# Nanobody substitutions against a plasmid stabilization system protein

The target is a plasmid stabilization system protein from Hyphomicrobiales: MKLLVAEAAQADLQRLHTFLSDVNLESAHRAVAAITNAIDSLDLFPDRGRPSPIPFIRELIVPFGSSNYVVRYTHNAERDELIVLRIWHGRESRE

The starting nanobody, numbered sequentially like the target: QVQLQESGGGLVQTGGSLRLSCKASGRTSDIADVAWSRQAPGKQREFVASIVFANDVTYYSGSVKGRFTVSRDNAKETVYLQMNDLKPEDSAVYYCAALVIYYLGGVRRKASYWGRGTQVTVSS

Here is the predicted structure of the unmutated complex.
Amino acid sequence: MKLLVAEAAQADLQRLHTFLSDVNLESAHRAVAAITNAIDSLDLFPDRGRPSPIPFIRELIVPFGSSNYVVRYTHNAERDELIVLRIWHGRESRE
Amino acid sequence: QVQLQESGGGLVQTGGSLRLSCKASGRTSDIADVAWSRQAPGKQREFVASIVFANDVTYYSGSVKGRFTVSRDNAKETVYLQMNDLKPEDSAVYYCAALVIYYLGGVRRKASYWGRGTQVTVSS
Repeated sequence: MKLLVAEAAQADLQRLHTFLSDVNLESAHRAVAAITNAIDSLDLFPDRGRPSPIPFIRELIVPFGSSNYVVRYTHNAERDELIVLRIWHGRESRE
Repeated sequence: QVQLQESGGGLVQTGGSLRLSCKASGRTSDIADVAWSRQAPGKQREFVASIVFANDVTYYSGSVKGRFTVSRDNAKETVYLQMNDLKPEDSAVYYCAALVIYYLGGVRRKASYWGRGTQVTVSS
């Protein structure tokens, strides 16, 4: 499967890493690893994320500490292509 | 190269329980994720549950959440699917699959391996 990370999601990941690094660098490393591992798991079953309010877009919930991160993605089965669109912390608002 | 063998399927009454096992052998150290899927006659294969080996994070489809539990033992060679409160719509062939991630010359590579499946039949 071809996995792509959109520019917005790359920026999201960097923003989250920077925010956590200001608090605790080790937590920042663990959060990025958790998000990356969760994204890798989509290779086996890309439909394991839940449906989102937006058609054809799914969300993968990544537990971390007492909260979570959300990975928003789309999967084109015909092209065997998955695009990570956005990444945010569970306390952030996203539509 | 990873070989997977499912076991534990069978006939059970509605409301009953079964525990499926997925035993992995071969080069199991590079397994990143193990997932259970199922396929009923005339239907597409659907995701059931999975566990990420790096951190033991689990995922469940909406149809099984709260009733099924995926786990693995400390040896990391067997993954289990505990199925409780079984319903006729859970009847299917259940497959386990492993995602292997490795690096070859610095290039990230992926491979998937599938078991032969085990039949679960839930009677009324």

All structures and binding outcomes here are predicted from modelled complexes, not measured.

## 1. Positions 59 and 101

The first mutant changes Y to D at position 59 and I to L at position 101. Its predicted hold on the target is far looser than that of the starting nanobody, our working design. Y59, in CDR2, rests against target R48 and L60 and hydrogen-bonds to the I61 backbone, while I101, in CDR3, touches target D40. The mutant has no reliable placement, and either substitution could be responsible.

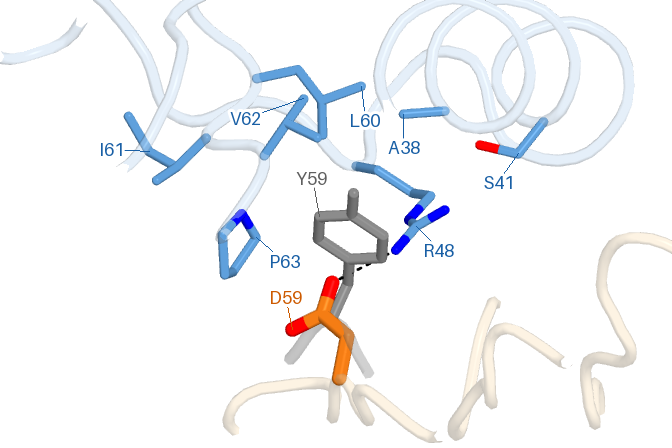
Y to D at position 59 near target R48, L60 and I61, with the old side chain gray, the new one orange and the target's residues blue. Here and below, any dashes link polar atoms that lie close in one sampled model; some don't hold up in repeat predictions, and the text doesn't count them.

## 2. Positions 50 and 59

With S to W at position 50 and Y to S at position 59, predicted binding is badly impaired. S50, in CDR2, hydrogen-bonds to target R48. Tryptophan may crowd that spot while serine leaves the tyrosine's space empty, but no dependable complex emerges to confirm either idea.

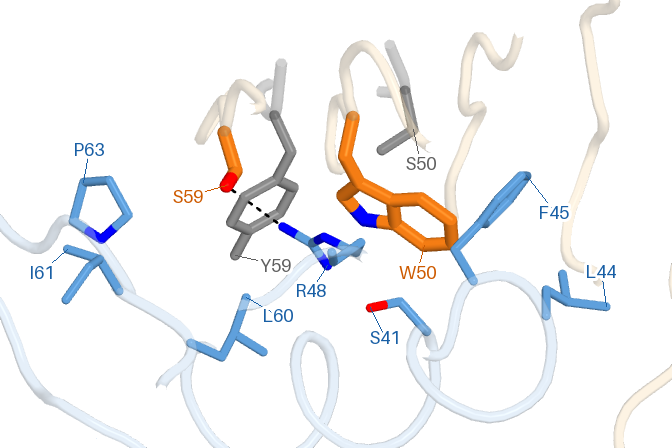
S to W at position 50 and Y to S at position 59, with target R48, L60 and I61.

## 3. Positions 59 and 108

Modelled with Y to W at position 59 and R to Y at position 108, the nanobody seems a much weaker binder. Its placement is uncertain. Tyrosine cannot replace the salt bridge from R108, in CDR3, to target D40, and tryptophan may be too large at 59.

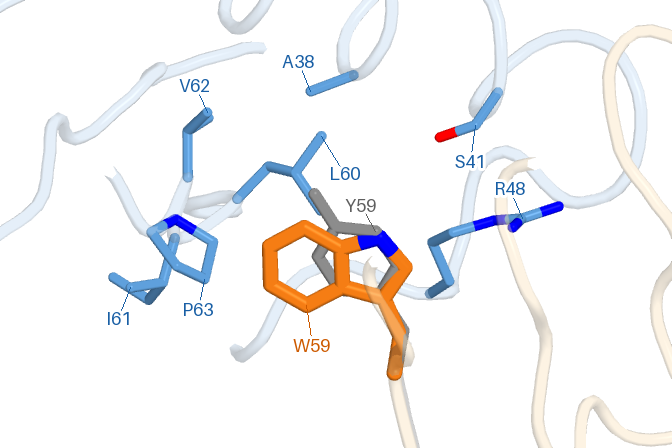
Y to W at position 59, overlaid on the earlier design's pose beside target R48, L60 and I61.

## 4. Position 55

Per the model, N to L at position 55 probably lowers affinity sharply. N55, in CDR2, only grazes target A34, so its contacts do not explain why the mutant finds no convincing binding mode.

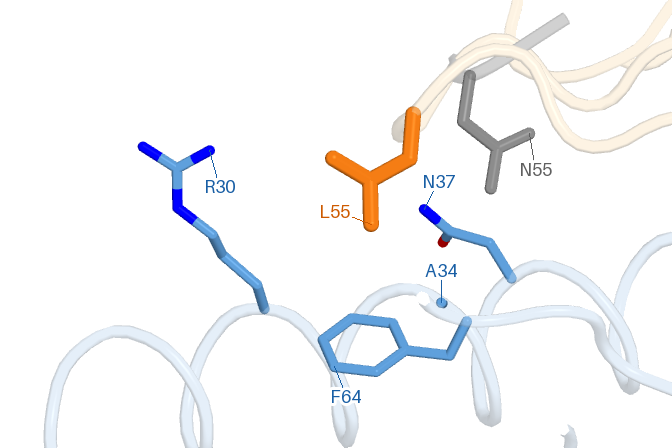
N to L at position 55, with target R30, A34 and N37.

## 5. Positions 54 and 110

After A to T at position 54 and K to Y at position 110, predicted binding falls far behind the working design's. A54, in CDR2, merely brushes target N37, whereas K110, in CDR3, forms a salt bridge with target D43. The lost charge is a plausible cause, but the paired substitutions and an unreliable complex leave this open.

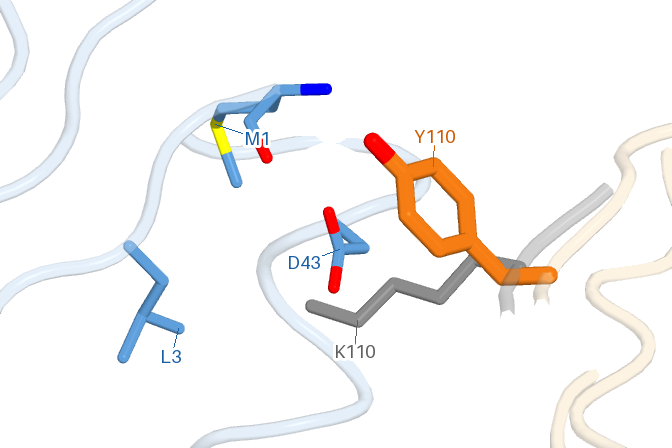
K to Y at position 110, overlaid on the earlier design's pose near target M1 and D43.

## 6. Position 52

Changing V to I at position 52 makes the predicted grip far tighter. Valine at this CDR2 site hardly reaches target N37 and S41. Isoleucine, one carbon larger, nestles against both and against A38, apparently filling a gap beside the target helix. This mutant becomes the working design.

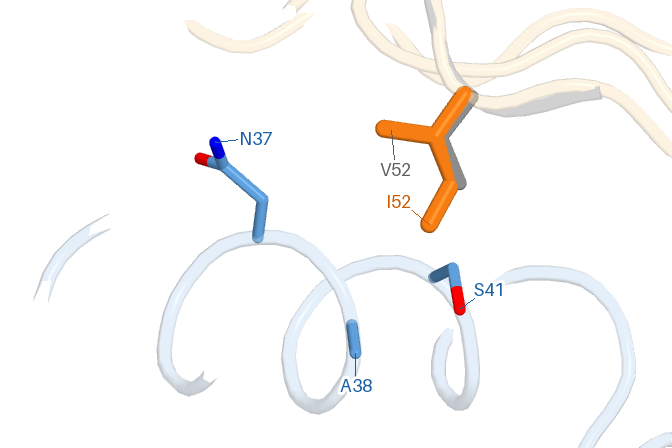
V to I at position 52, with target N37, A38 and S41.

## 7. Position 33

With D to L at position 33, modelled binding deteriorates severely. D33, in CDR1, lies against target S41 and pairs with the charge of R48. The mutant has no trustworthy placement, perhaps because a hydrophobic side chain suits these polar neighbours poorly.

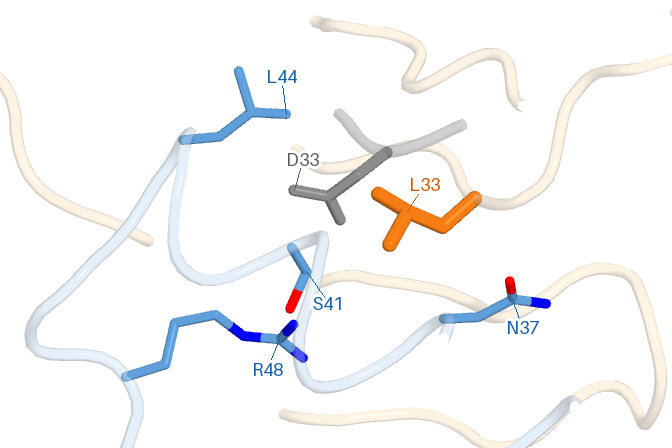
D to L at position 33, with target S41, L44 and R48.

## 8. Positions 59 and 97

The mutant carrying Y to R at position 59 and A to I at position 97 looks much weaker in the model. A97, in CDR3, sits against target L44, where isoleucine may not fit, and arginine removes the ring at 59. Without a dependable complex, both remain suspects.

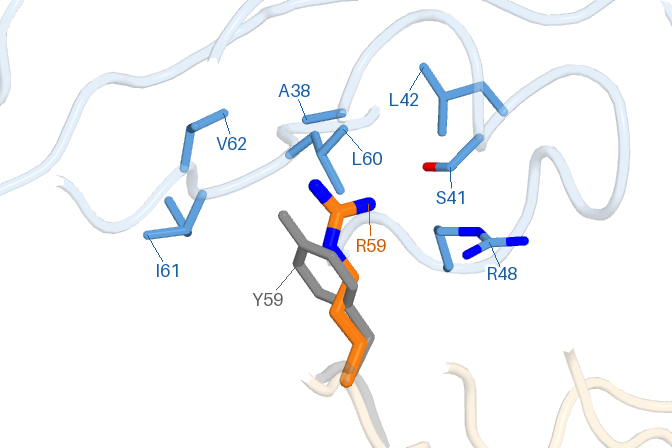
Y to R at position 59, overlaid on the earlier design's pose near target R48, L60 and I61.

## 9. Position 59

On its own, Y to R at position 59 is predicted to reduce affinity greatly. It is therefore enough to account for the previous result, which says little about position 97. The placement is again uncertain; plausibly, a flexible, positive side chain beside target R48 cannot stand in for a ring lying on L60.

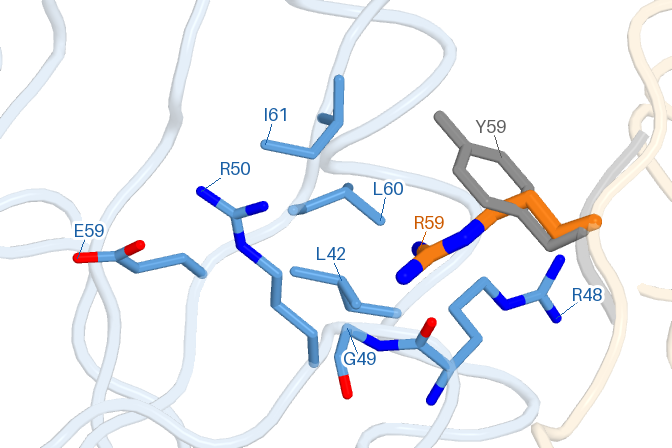
Y to R at position 59 alone, overlaid on the earlier design's pose among target R48, R50 and L60.

## 10. Position 59

With Y to K at position 59, computed binding trails the working design's by a wide margin. No convincing complex forms. Like arginine, lysine gives up the flat surface against target L60 and may be repelled by R48.

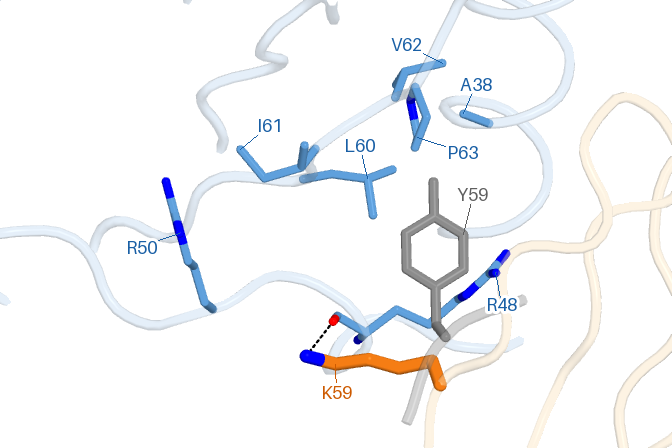
Y to K at position 59, with target R48, L60 and I61.

## 11. Positions 33 and 104

Changing D to E at position 33 and L to D at position 104 tightens the predicted hold. E33 keeps the contact with target S41 and the salt bridge to R48, and position 104, in CDR3, has no lasting target contact before or after. Meanwhile, binder I52 loses touch with target A38 and S41, and binder Y59 with target R48. The contacts do not explain the gain, and neither substitution can claim it alone. Both join the working design.

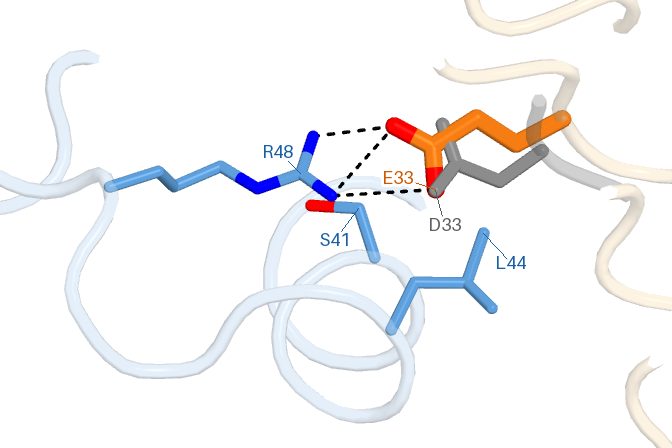
D to E at position 33, with target S41, L44 and R48.

## 12. Positions 59 and 99

With Y to F at position 59 and L to V at position 99, predicted binding is heavily impaired. Phenylalanine lacks the hydroxyl for bonding to the target's I61 backbone, and valine may be too short to reach target D40 and L44 as L99 does from CDR3. The complex is too uncertain to separate these effects.

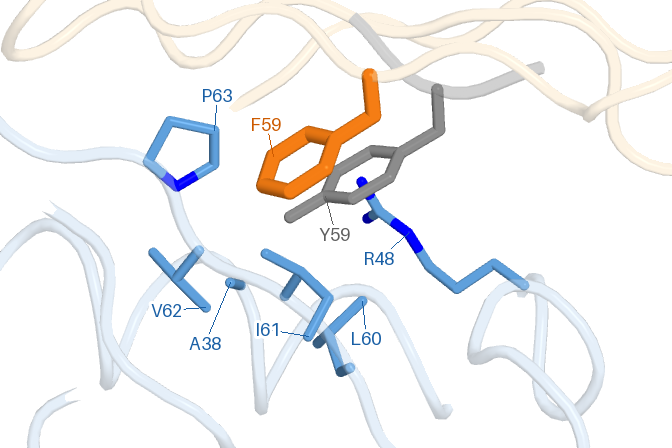
Y to F at position 59, with target L60, I61 and P63.

## 13. Position 108

Modelled with R to N at position 108, the nanobody appears to bind more weakly. The salt bridge to target D40 disappears, and N108 makes no persistent contact. Binder L99 also leaves target D40, and binder K110 loses its salt bridge to target D43. The long, positive arginine may help hold CDR3 against this acidic patch.

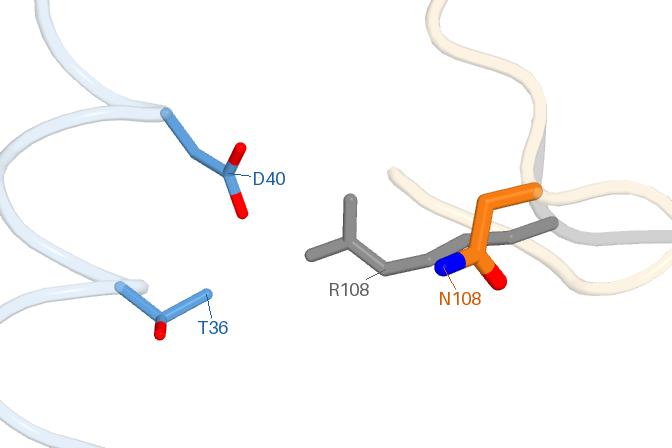
R to N at position 108, with target T36 and D40.

## 14. Positions 32 and 33

Per the model, A to Q at position 32 together with E to N at position 33 probably raises affinity. In CDR1, Q32 hydrogen-bonds to the target's N37 backbone, where alanine made no steady contact. N33 still touches target S41 but gives up the salt bridge to R48, suggesting that polarity matters more than charge here.

Elsewhere, binder A35, R45 and I52 gain contacts with target L44, F45 and A38, respectively. Binder S50 loses its hydrogen bond to target R48, and binder L99 and K110 lose their links to target D40. Credit belongs to the two substitutions jointly, and both enter the working design.

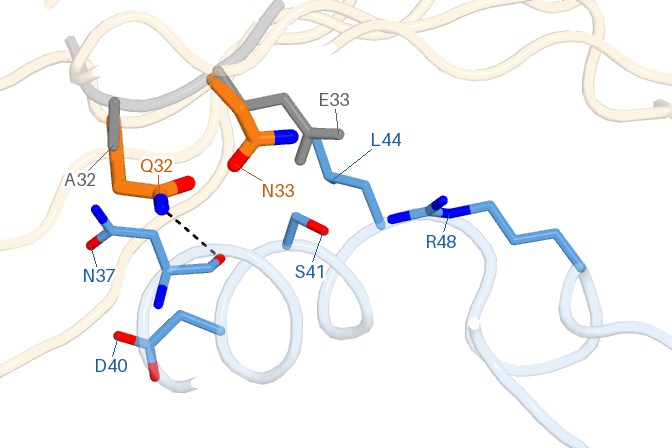
A to Q at position 32 and E to N at position 33, with target N37, S41 and R48.

## 15. Positions 52 and 97

With I to K at position 52 and A to V at position 97, expected binding drops far below the working design's. Lysine brings a charge where isoleucine fits against target N37, A38 and S41, and valine adds bulk beside target L44. Either might explain the lack of a reliable placement.

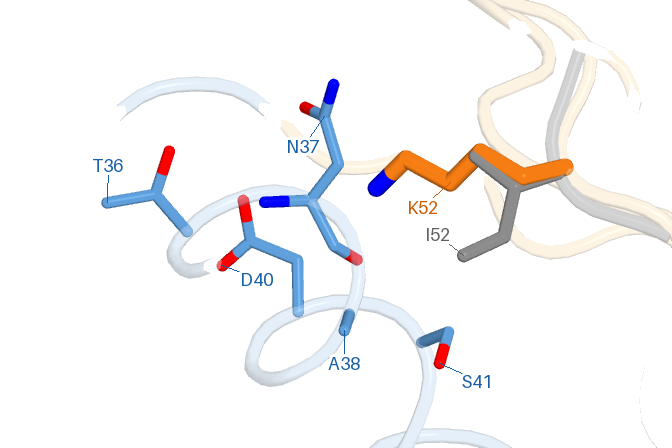
I to K at position 52, overlaid on the earlier design's pose beside target N37, A38 and S41.

## 16. Position 59

Changing only Y to F at position 59 leaves the predicted hold about the same. The hydrogen bond to the target's I61 backbone goes, but the ring stays on L60 and also meets A38 and P63. The ring thus seems more important than the hydroxyl. This points to L to V at position 99 as the problem in mutant 12, although the background differs. The working design keeps tyrosine.

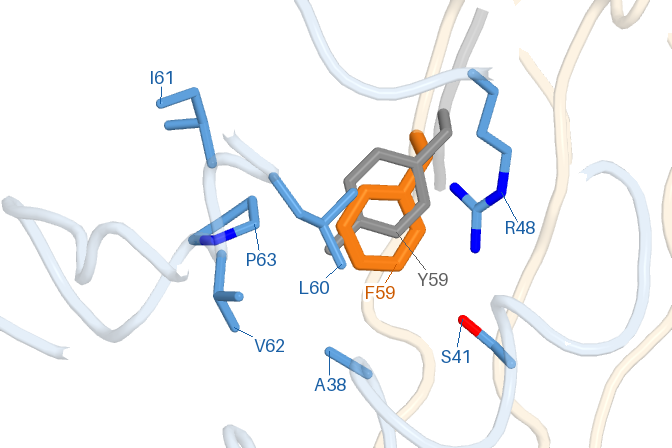
Y to F at position 59, with target A38, L60 and P63.

## 17. Position 112

With S to F at position 112, modelled binding is impaired. This CDR3 serine scarcely touches target L44, while phenylalanine presses against both D43 and L44. Binder Q32 gains contacts with target D40 and S41, and binder W114 with target L44, but binder R45 leaves target F45. The contacts offer no clear explanation: more touching need not mean a better fit.

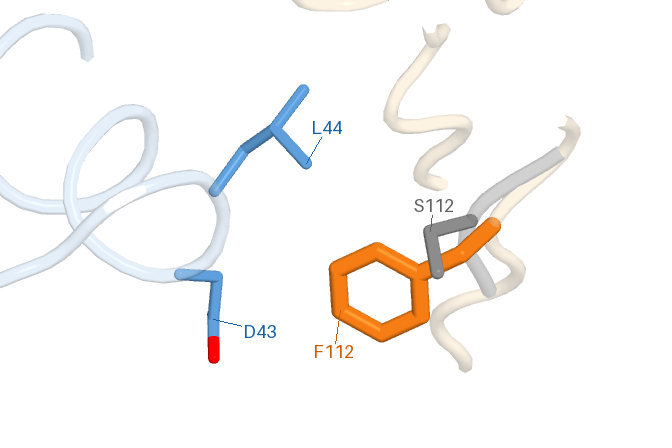
S to F at position 112, with target D43 and L44.

## 18. Position 35

A to R at position 35 is predicted to lower affinity steeply. A35, in CDR1, tucks against target L44 and F45. The mutant has no credible placement, probably because this snug hydrophobic site cannot accept a long, charged side chain.

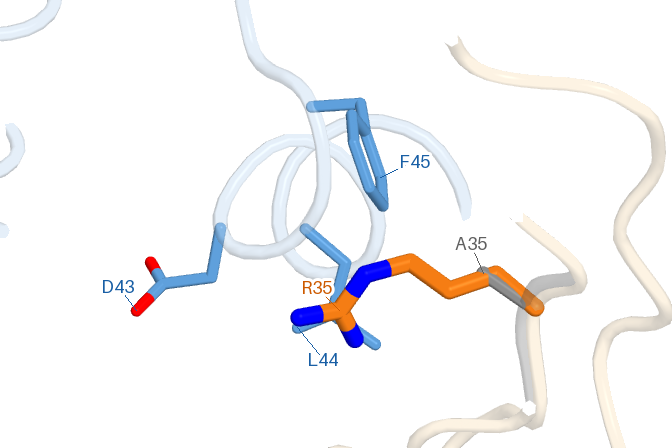
A to R at position 35, overlaid on the earlier design's pose beside target L44 and F45.

## What the predictions favor

The best design is mutant 14, which has a confidently modelled interface and is predicted to bind far better than the start. It carries Q32, N33, I52 and D104: QVQLQESGGGLVQTGGSLRLSCKASGRTSDIQNVAWSRQAPGKQREFVASIIFANDVTYYSGSVKGRFTVSRDNAKETVYLQMNDLKPEDSAVYYCAALVIYYDGGVRRKASYWGRGTQVTVSS

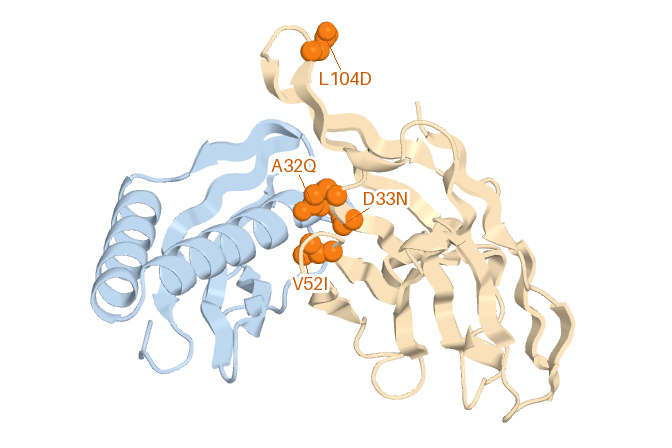
The final complex, with the target pale blue, the binder pale orange and side chains that differ from the start as orange spheres.

The predictions favor close cover of target L44 and F45. Binder A35, A97 and L99 meet L44, while A35 and framework residues S37, R45, F47 and W114 surround F45. Positions 35 and 97 appear best kept small and 99 kept as leucine, though only 35 is tested alone.

Along the target helix, the models favor isoleucine at binder position 52 and a polar residue at 33, with Q32 reaching the target's N37 backbone. Acidic target D40 and D43 are matched by positive binder R108 and K110, with firmer evidence for R108. Against target L60, binder position 59 wants tyrosine or phenylalanine.

The predictions argue against positive charge at binder positions 35 and 59, leucine at 33 or 55, asparagine at 108, and a bulky ring at 112.